# A nanobody against ribonuclease VapC, one side chain at a time

Let's begin with an aspartate. It sat on a loop of our target, the bacterial ribonuclease VapC, with the nanobody's second binding loop, CDR2, gathered around its carboxylate. Every structure and binding change here came from computation, not from the lab.

The target sequence: MYMLDTNTCIYVLKNRSEKLRKKFKAIRSLCISSVTYGELCFGIENGDPRLKEERYAQLDRFTQRLLIDPWDEEAARQYGLIRAFLKREGKIIGNNDLLIAAHARSLDAVLVTNNTKEFSRVPDLTLEDWTEN

The starting nanobody: EVQLVESGGGLVQPGGSLRLSCAASGFTFELFGMGWFRQAPGQEREFVAAISATGKRADYSDSAEGRFTISRDNAKNTVYLQMNSLKPEDTGVYFCARLLAWHRPELVDVWGQGTQVTVSS

Backbone model:
């Protein structure tokens, strides 16, 4: 199971890379958190109103290839464990990133992100970066 | 001080079974993936099994798959390895390990002291 973070979704939506498209099609189990979906919807609503309908159509096509996984009670238990740990260690990650990290951990998913330094603060979270090197 | 203490090793006949235990202390056990490794005399440590922090997923070496089962009890801060259909080539010292990521068993954070398993007729 692979979970994409918000920035990776934005990268995929804007990038025409053949390498990335092949990777996206080859993976049988892709998801995003409902938190990520909400962030993508916010980006559309906060953007140019004249492009809103077109951007929602694009988002709908993108999400047809993956599961929008609800942020649920199991994610919430992981959130509590991770948040308490990070507080004790004096380490901070962004609020929405913490929600996404907890969700990925609850599914034992590989989190696909380019923010590996921040997410590496979370124990037992497997990371991959699909953006170009 | 993080500690991992293995137990349950011993002498067993081929085809027999053993259950190894690893008692963990000094850290929040539920946060970390755990693994089992083994080392035969004159050889390097090799991966046997790993389990995610949630306990929902496990991975096995080719030699362990189908015969061994890794499990964890987060209430007891304990990781187990149920070993069935034991063979002489399973002989070695078995180490419990705390992993940085359960998919990456090469990234061991903390090692246990080890427990001897001997499979012989």
């Amino acid at each position: 199971m692979y979970m994409l973070d918000t920035n990776t979704c934005i990268y995929v939506l804007k990038n025409r890379s053949e390498k990335l498209r092949k990777k996206f099609k080859a993976i049988r189990s892709l998801c995003i958190s409902s938190v990520t979906y909400g962030e993508l919807c916010f980006g559309i609503e906060n953007g140019d109103p004249r492009l809103k309908e077109e951007r929602y159509a694009q988002l709908d096509r993108f999400t047809q290839r993956l599961l929008i996984d609800p942020w649920d009670e199991e994610a919430a238990r992981q959130y509590g464990l991770i948040r308490a740990f990070l507080k004790r260690e004096g380490k901070i990650i962004g609020n929405n990133d913490l929600l996404i990290a907890a969700h990925a951990r609850s599914l034992d998913a590989v989190l696909v992100t380019n923010n590996t330094k921040e997410f590496s603060r979370v124990p037992d979270l497997t990371l991959e970066d699909w953006t170009e090197n | 001080e993080v500690q991992l203490v293995e137990s349950g090793g011993g002498l067993v006949q081929p085809g027999g079974s053993l259950r190894l235990s690893c008692a963990a202390s000094g850290f929040t056990f539920e946060l970390f993936g755990m693994g089992w490794f083994r080392q035969a005399p004159g050889q390097e440590r090799e991966f046997v099994a790993a389990i995610s922090a949630t306990g929902k997923r496990a991975d096995y070496s080719d030699s362990a798959e189908g015969r061994f089962t890794i499990s964890r009890d987060n209430a007891k801060n304990t990781v187990y390895l149920q070993m069935n259909s034991l063979k002489p080539e399973d002989t070695g010292v078995y180490f419990c390990a705390r992993l940085l990521a359960w998919h990456r068993p090469e990234l061991v954070d903390v090692w246990g002291q080890g427990t001897q398993v001997t499979v012989s007729s």

Numbering runs sequentially along each chain, without an antibody scheme, which makes our aspartate the target's D108. Elsewhere, the binder's CDR1 lay against a helix carrying the target's L81 and F85, and CDR3 followed the target loop containing D124 and T126. Each replacement was made in the binder and compared with the current lead, initially the starting design.

## S to N at position 52

The binder's S52 made a hydrogen bond to the target's D108, and the first step put asparagine there. Scored against the target, this variant showed a predicted loss in affinity. It had no reliable pose, so we can only infer that the larger amide fitted less well than the hydroxyl.

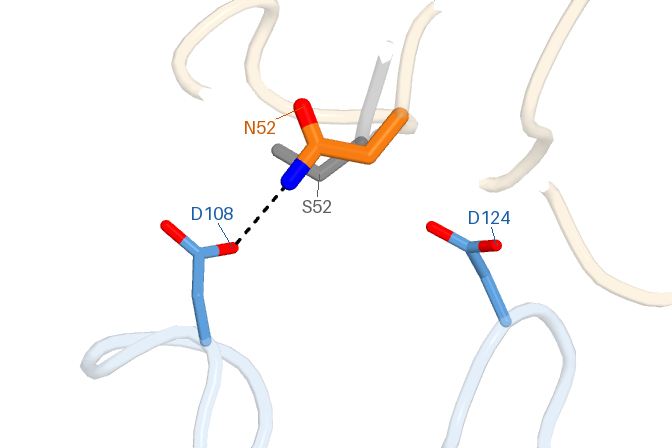
S to N at position 52, with the old side chain gray, the new one orange, and the target's D108 and D124 blue. Throughout, dashed lines are the polar contacts of just the one model drawn; the text counts only contacts that most of the models share.

## L to F at position 31

Over in CDR1, L31 rested against the target's L81, F85 and P123, with a backbone hydrogen bond to R105. The phenylalanine variant was predicted to bind worse. Its placement was uncertain, but a rigid ring may have been too bulky for this hydrophobic patch.

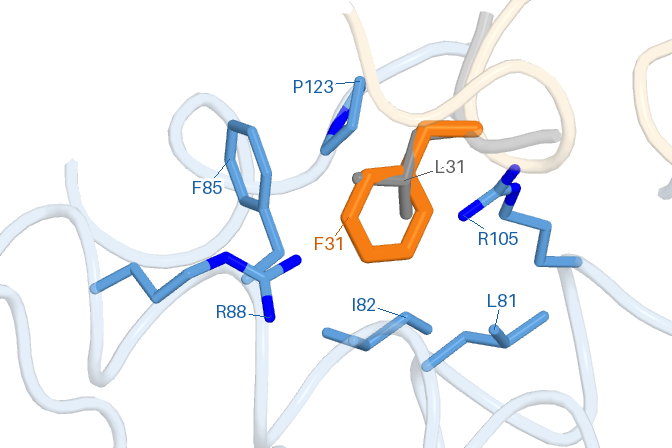
L to F at position 31, with the target's L81, I82, F85 and P123.

## R to Y at position 57

Back in CDR2, R57 lay against the target's D108 and hydrogen-bonded to the backbone of L107. If tyrosine took its place, the prediction went, the binder would bind worse. No dependable pose emerged. Perhaps a stiff ring could not settle where flexible arginine had.

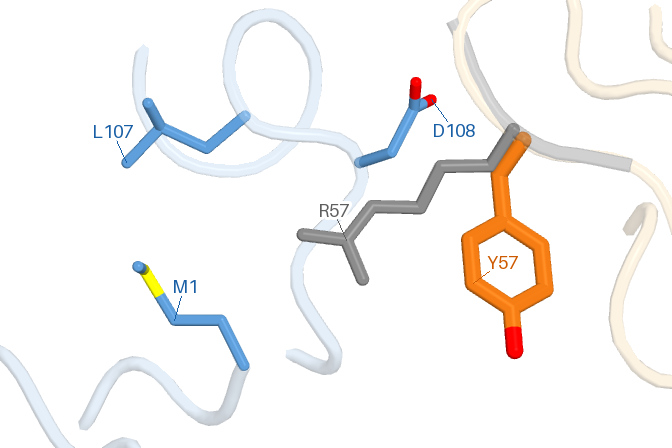
R to Y at position 57, with the target's M1, L107 and D108.

## T to R at position 54

Nearby, the binder's T54 both touched and hydrogen-bonded to the target's D108. Here arginine lowered predicted binding and left the pose unresolved. You might expect a positive charge to suit an aspartate, but a short hydroxyl-bearing side chain probably matched the distance better.

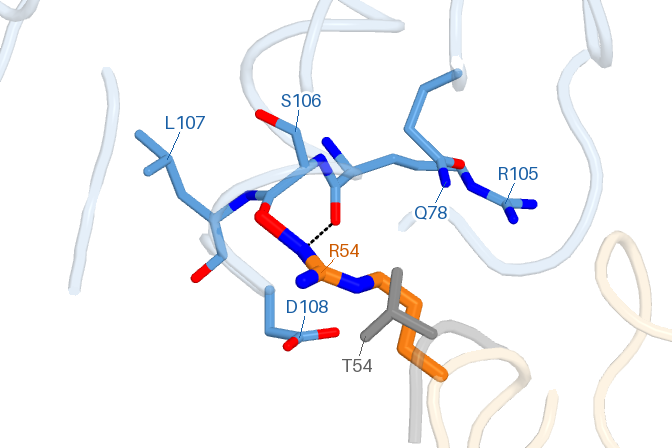
T to R at position 54, with the target's Q78, R105 and D108.

## S to G at position 52

This step removed the side chain of the binder's S52, hydrogen-bond partner of the target's D108. With glycine, the modelled binder held the target less firmly, and the starting design remained the current lead. There was no trustworthy pose, but smallness alone seemed insufficient without the hydroxyl.

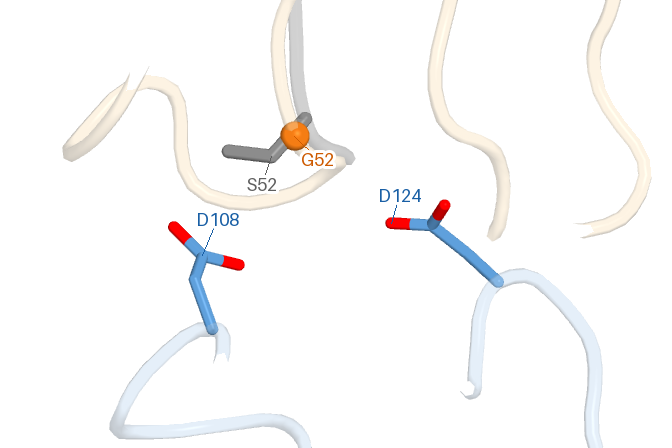
S to G at position 52, with the target's D108 and D124.

## H to R at position 103

Now to CDR3, where H103 leaned on the target's T126 and hydrogen-bonded to it. The arginine variant showed a computed gain in affinity and became the current lead. R103 still touched T126, while reaching the target's V110 and hydrogen-bonding to the backbone of D108. Its length likely let it span these neighbouring parts of the site.

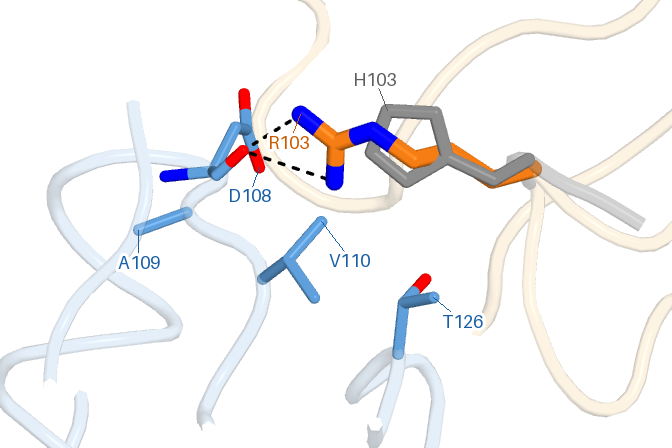
H to R at position 103, with the target's D108, V110 and T126.

## A to D at position 101

In the same binder loop, A101 only grazed the target's D124 and T126. The aspartate variant was predicted to bind far better, and this replacement was carried forward alongside R103.

D101 nestled against T126 and formed a hydrogen bond with it. Notice that it also brought a negative charge close to the target's D124, which would ordinarily be unfavorable. The new bond may have outweighed that repulsion, though the contacts did not fully explain so large a gain.

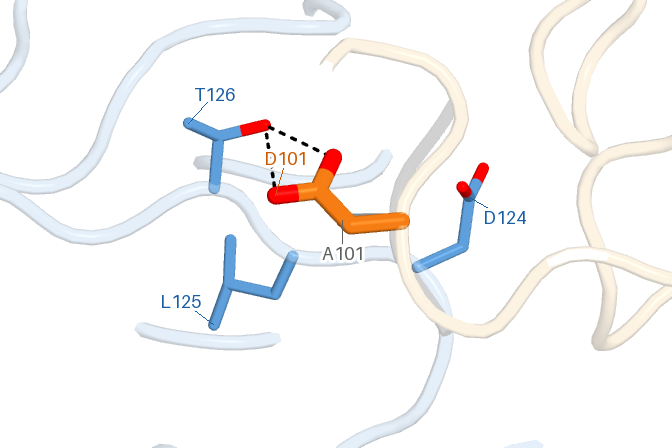
A to D at position 101, with the target's D124, L125 and T126.

## A to Q at position 53

In CDR2, A53 sat against the target's D124 and hydrogen-bonded to it through its own backbone. With glutamine there, the binder was expected to bind far worse than the current lead. It could not be placed reliably, and my reading is that there was little room beyond a methyl group.

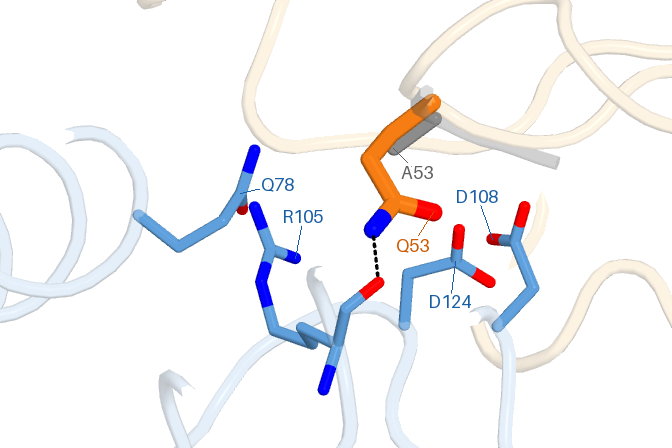
A to Q at position 53, with the target's R105, D108 and D124.

## S to K at position 52

Next, the binder's S52, still hydrogen-bonded to the target's D108, became lysine. Here the replacement sharply lowered computed binding, with no convincing pose. Taken with asparagine and glycine, this suggested a need for a small hydroxyl that an opposite charge could not meet.

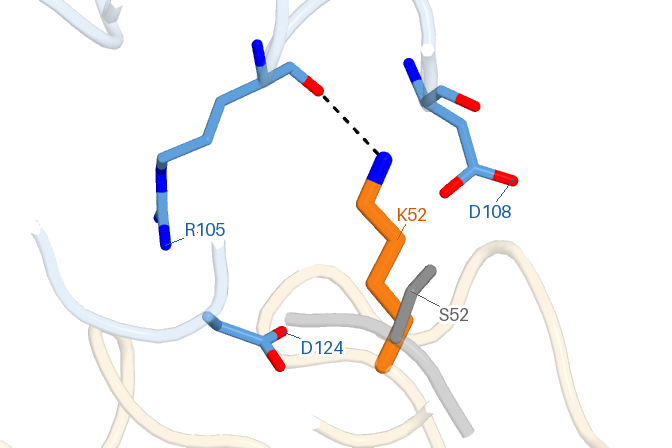
S to K at position 52, with the target's R105, D108 and D124.

## G to K at position 33

In CDR1, G33 made only glancing contact with the target's D124. With lysine, the binder held the target far less firmly in the prediction. The pose was unclear, but a long side chain could have crowded the interface or disturbed the binder's own loops.

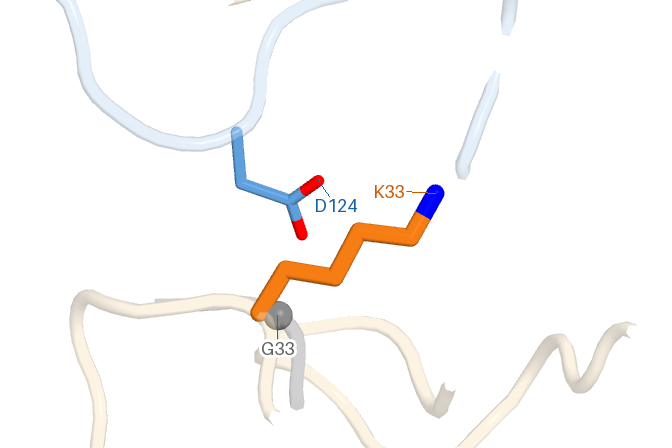
G to K at position 33, with the target's D124.

## L to S at position 31

In the current lead, L31 covered the target's L81, I82 and F85 and kept its backbone bond to R105. Scored against the target, the serine variant showed a large predicted loss in affinity. The backbone bond survived, but the side-chain packing vanished. The binder's F32 gained contact with the target's F85, apparently too little to make up for leucine's nonpolar surface.

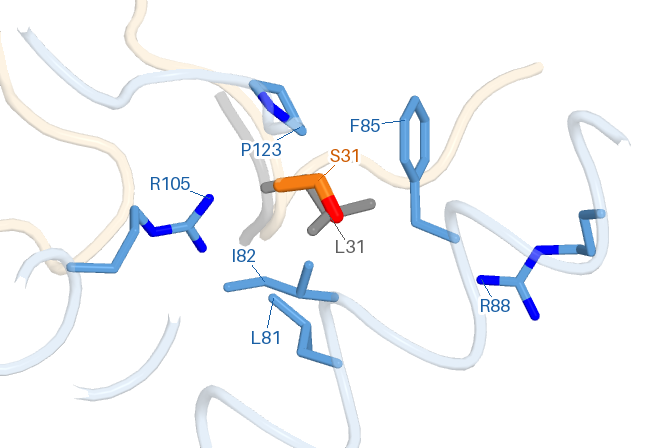
L to S at position 31, with the target's L81, I82, F85 and R105.

## D to H at position 101

Recall that the binder's D101 bonded to the target's T126 while sitting near the like charge of D124. The histidine variant was modelled as binding far worse, without a reliable pose. Since alanine had also ranked well below aspartate, a compact hydrogen-bond acceptor may have mattered more than relieving repulsion.

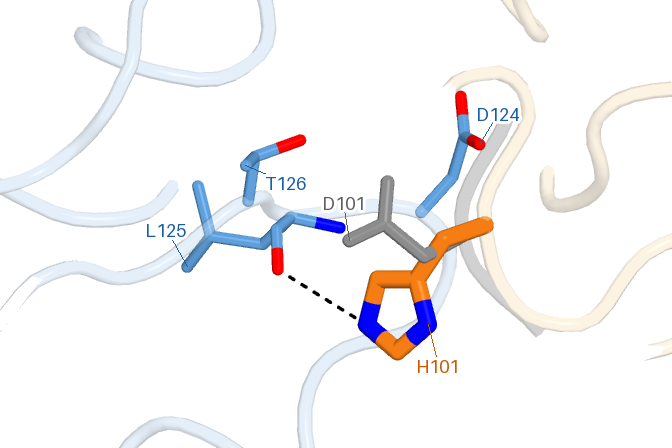
D to H at position 101, with the target's D124, L125 and T126.

## L to I at position 31

This step changed the binder's L31, lying on the target's L81, I82 and F85, to its isomer. With isoleucine, the binder was expected to bind about equally well, so the current lead kept leucine.

I31 preserved leucine's contacts and added the target's P123. The binder's F32 gained contact with F85, while its E30 lost a backbone bond to the target's R105. These changes plausibly cancelled out.

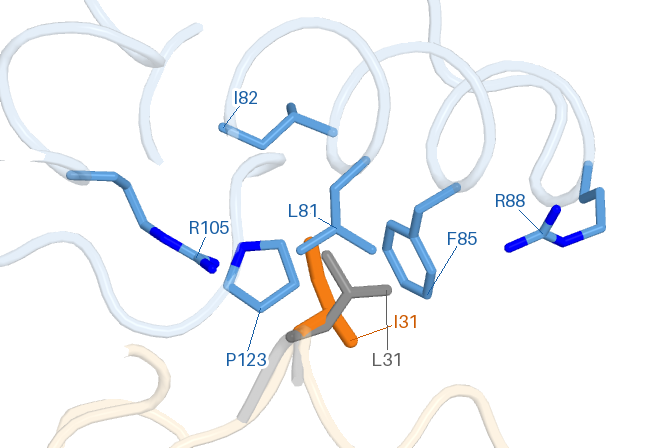
L to I at position 31, with the target's L81, I82, F85 and P123.

## R to S at position 57

By now, the binder's R57 merely rested against the target's D108. Here serine raised predicted binding, and the variant became the current lead. S57 kept that packing and hydrogen-bonded to D108 through both backbone and side chain. A small hydroxyl could probably approach the carboxylate in a way that neither arginine nor tyrosine allowed.

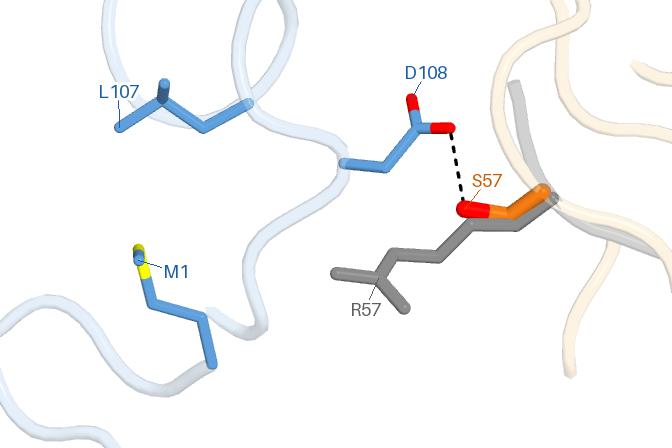
R to S at position 57, with the target's M1, L107 and D108.

## R to T at position 103

The binder's R103 lay across the target's V110 and T126, hydrogen-bonding to T126 and the backbone of D108. With threonine, the modelled binder held the target less firmly, so arginine stayed. T103 retained only the bond to T126. Like histidine, it seemed to lack the reach.

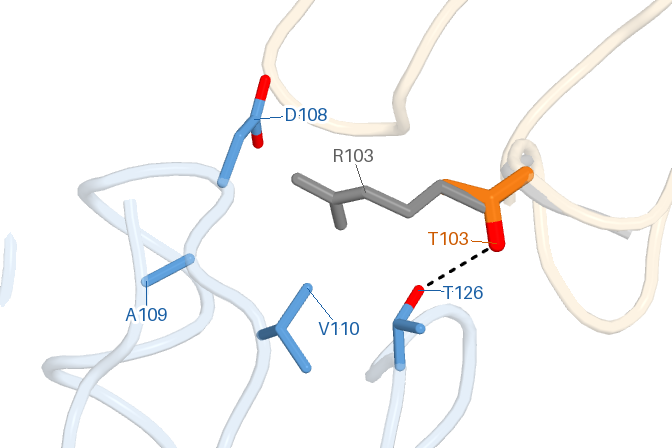
R to T at position 103, with the target's D108, V110 and T126.

## The replacements at positions 57, 101 and 103 together

The best design combined H to R at position 103, A to D at position 101, and R to S at position 57. It was predicted to bind far better than the start, and its interface was modelled with confidence.

Its sequence: EVQLVESGGGLVQPGGSLRLSCAASGFTFELFGMGWFRQAPGQEREFVAAISATGKSADYSDSAEGRFTISRDNAKNTVYLQMNSLKPEDTGVYFCARLLDWRRPELVDVWGQGTQVTVSS

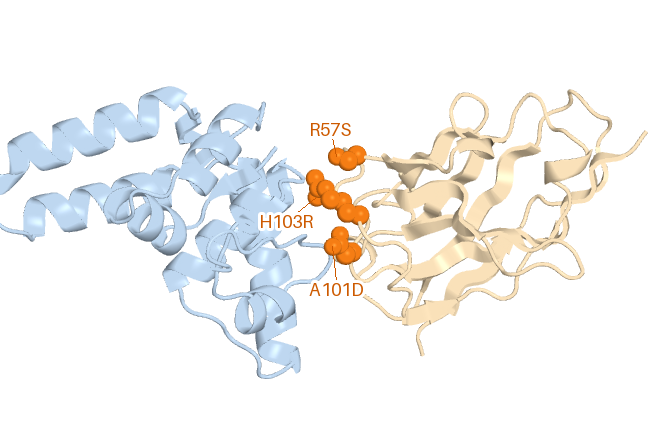
The final complex, with the target pale blue, the binder pale orange, and side chains that differ from the start as orange spheres.

So what did this target want? Around its D108, the predictions favored short hydroxyl side chains: serine at binder positions 52 and 57, and threonine at 54. On its helical patch of L81, I82 and F85, they favored a branched aliphatic residue at binder position 31, either leucine or isoleucine.

Beside the target's D124, which was held by the backbone of binder residues 53, 100 and 102, they favored keeping the binder's A53 and G33 small. Toward the target's T126, they preferred aspartate at binder position 101 and a long arginine at 103.

In the binder, they argued against phenylalanine or serine at 31, glycine at 52, alanine or histidine at 101, shorter residues at 103, and bulk at the tested CDR2 positions. And although the target's aspartates might tempt you to add positive charge, lysine at 33 or 52 and arginine at 54 all lowered predicted binding. Fit and hydrogen-bond geometry appeared to count for more than matching charges.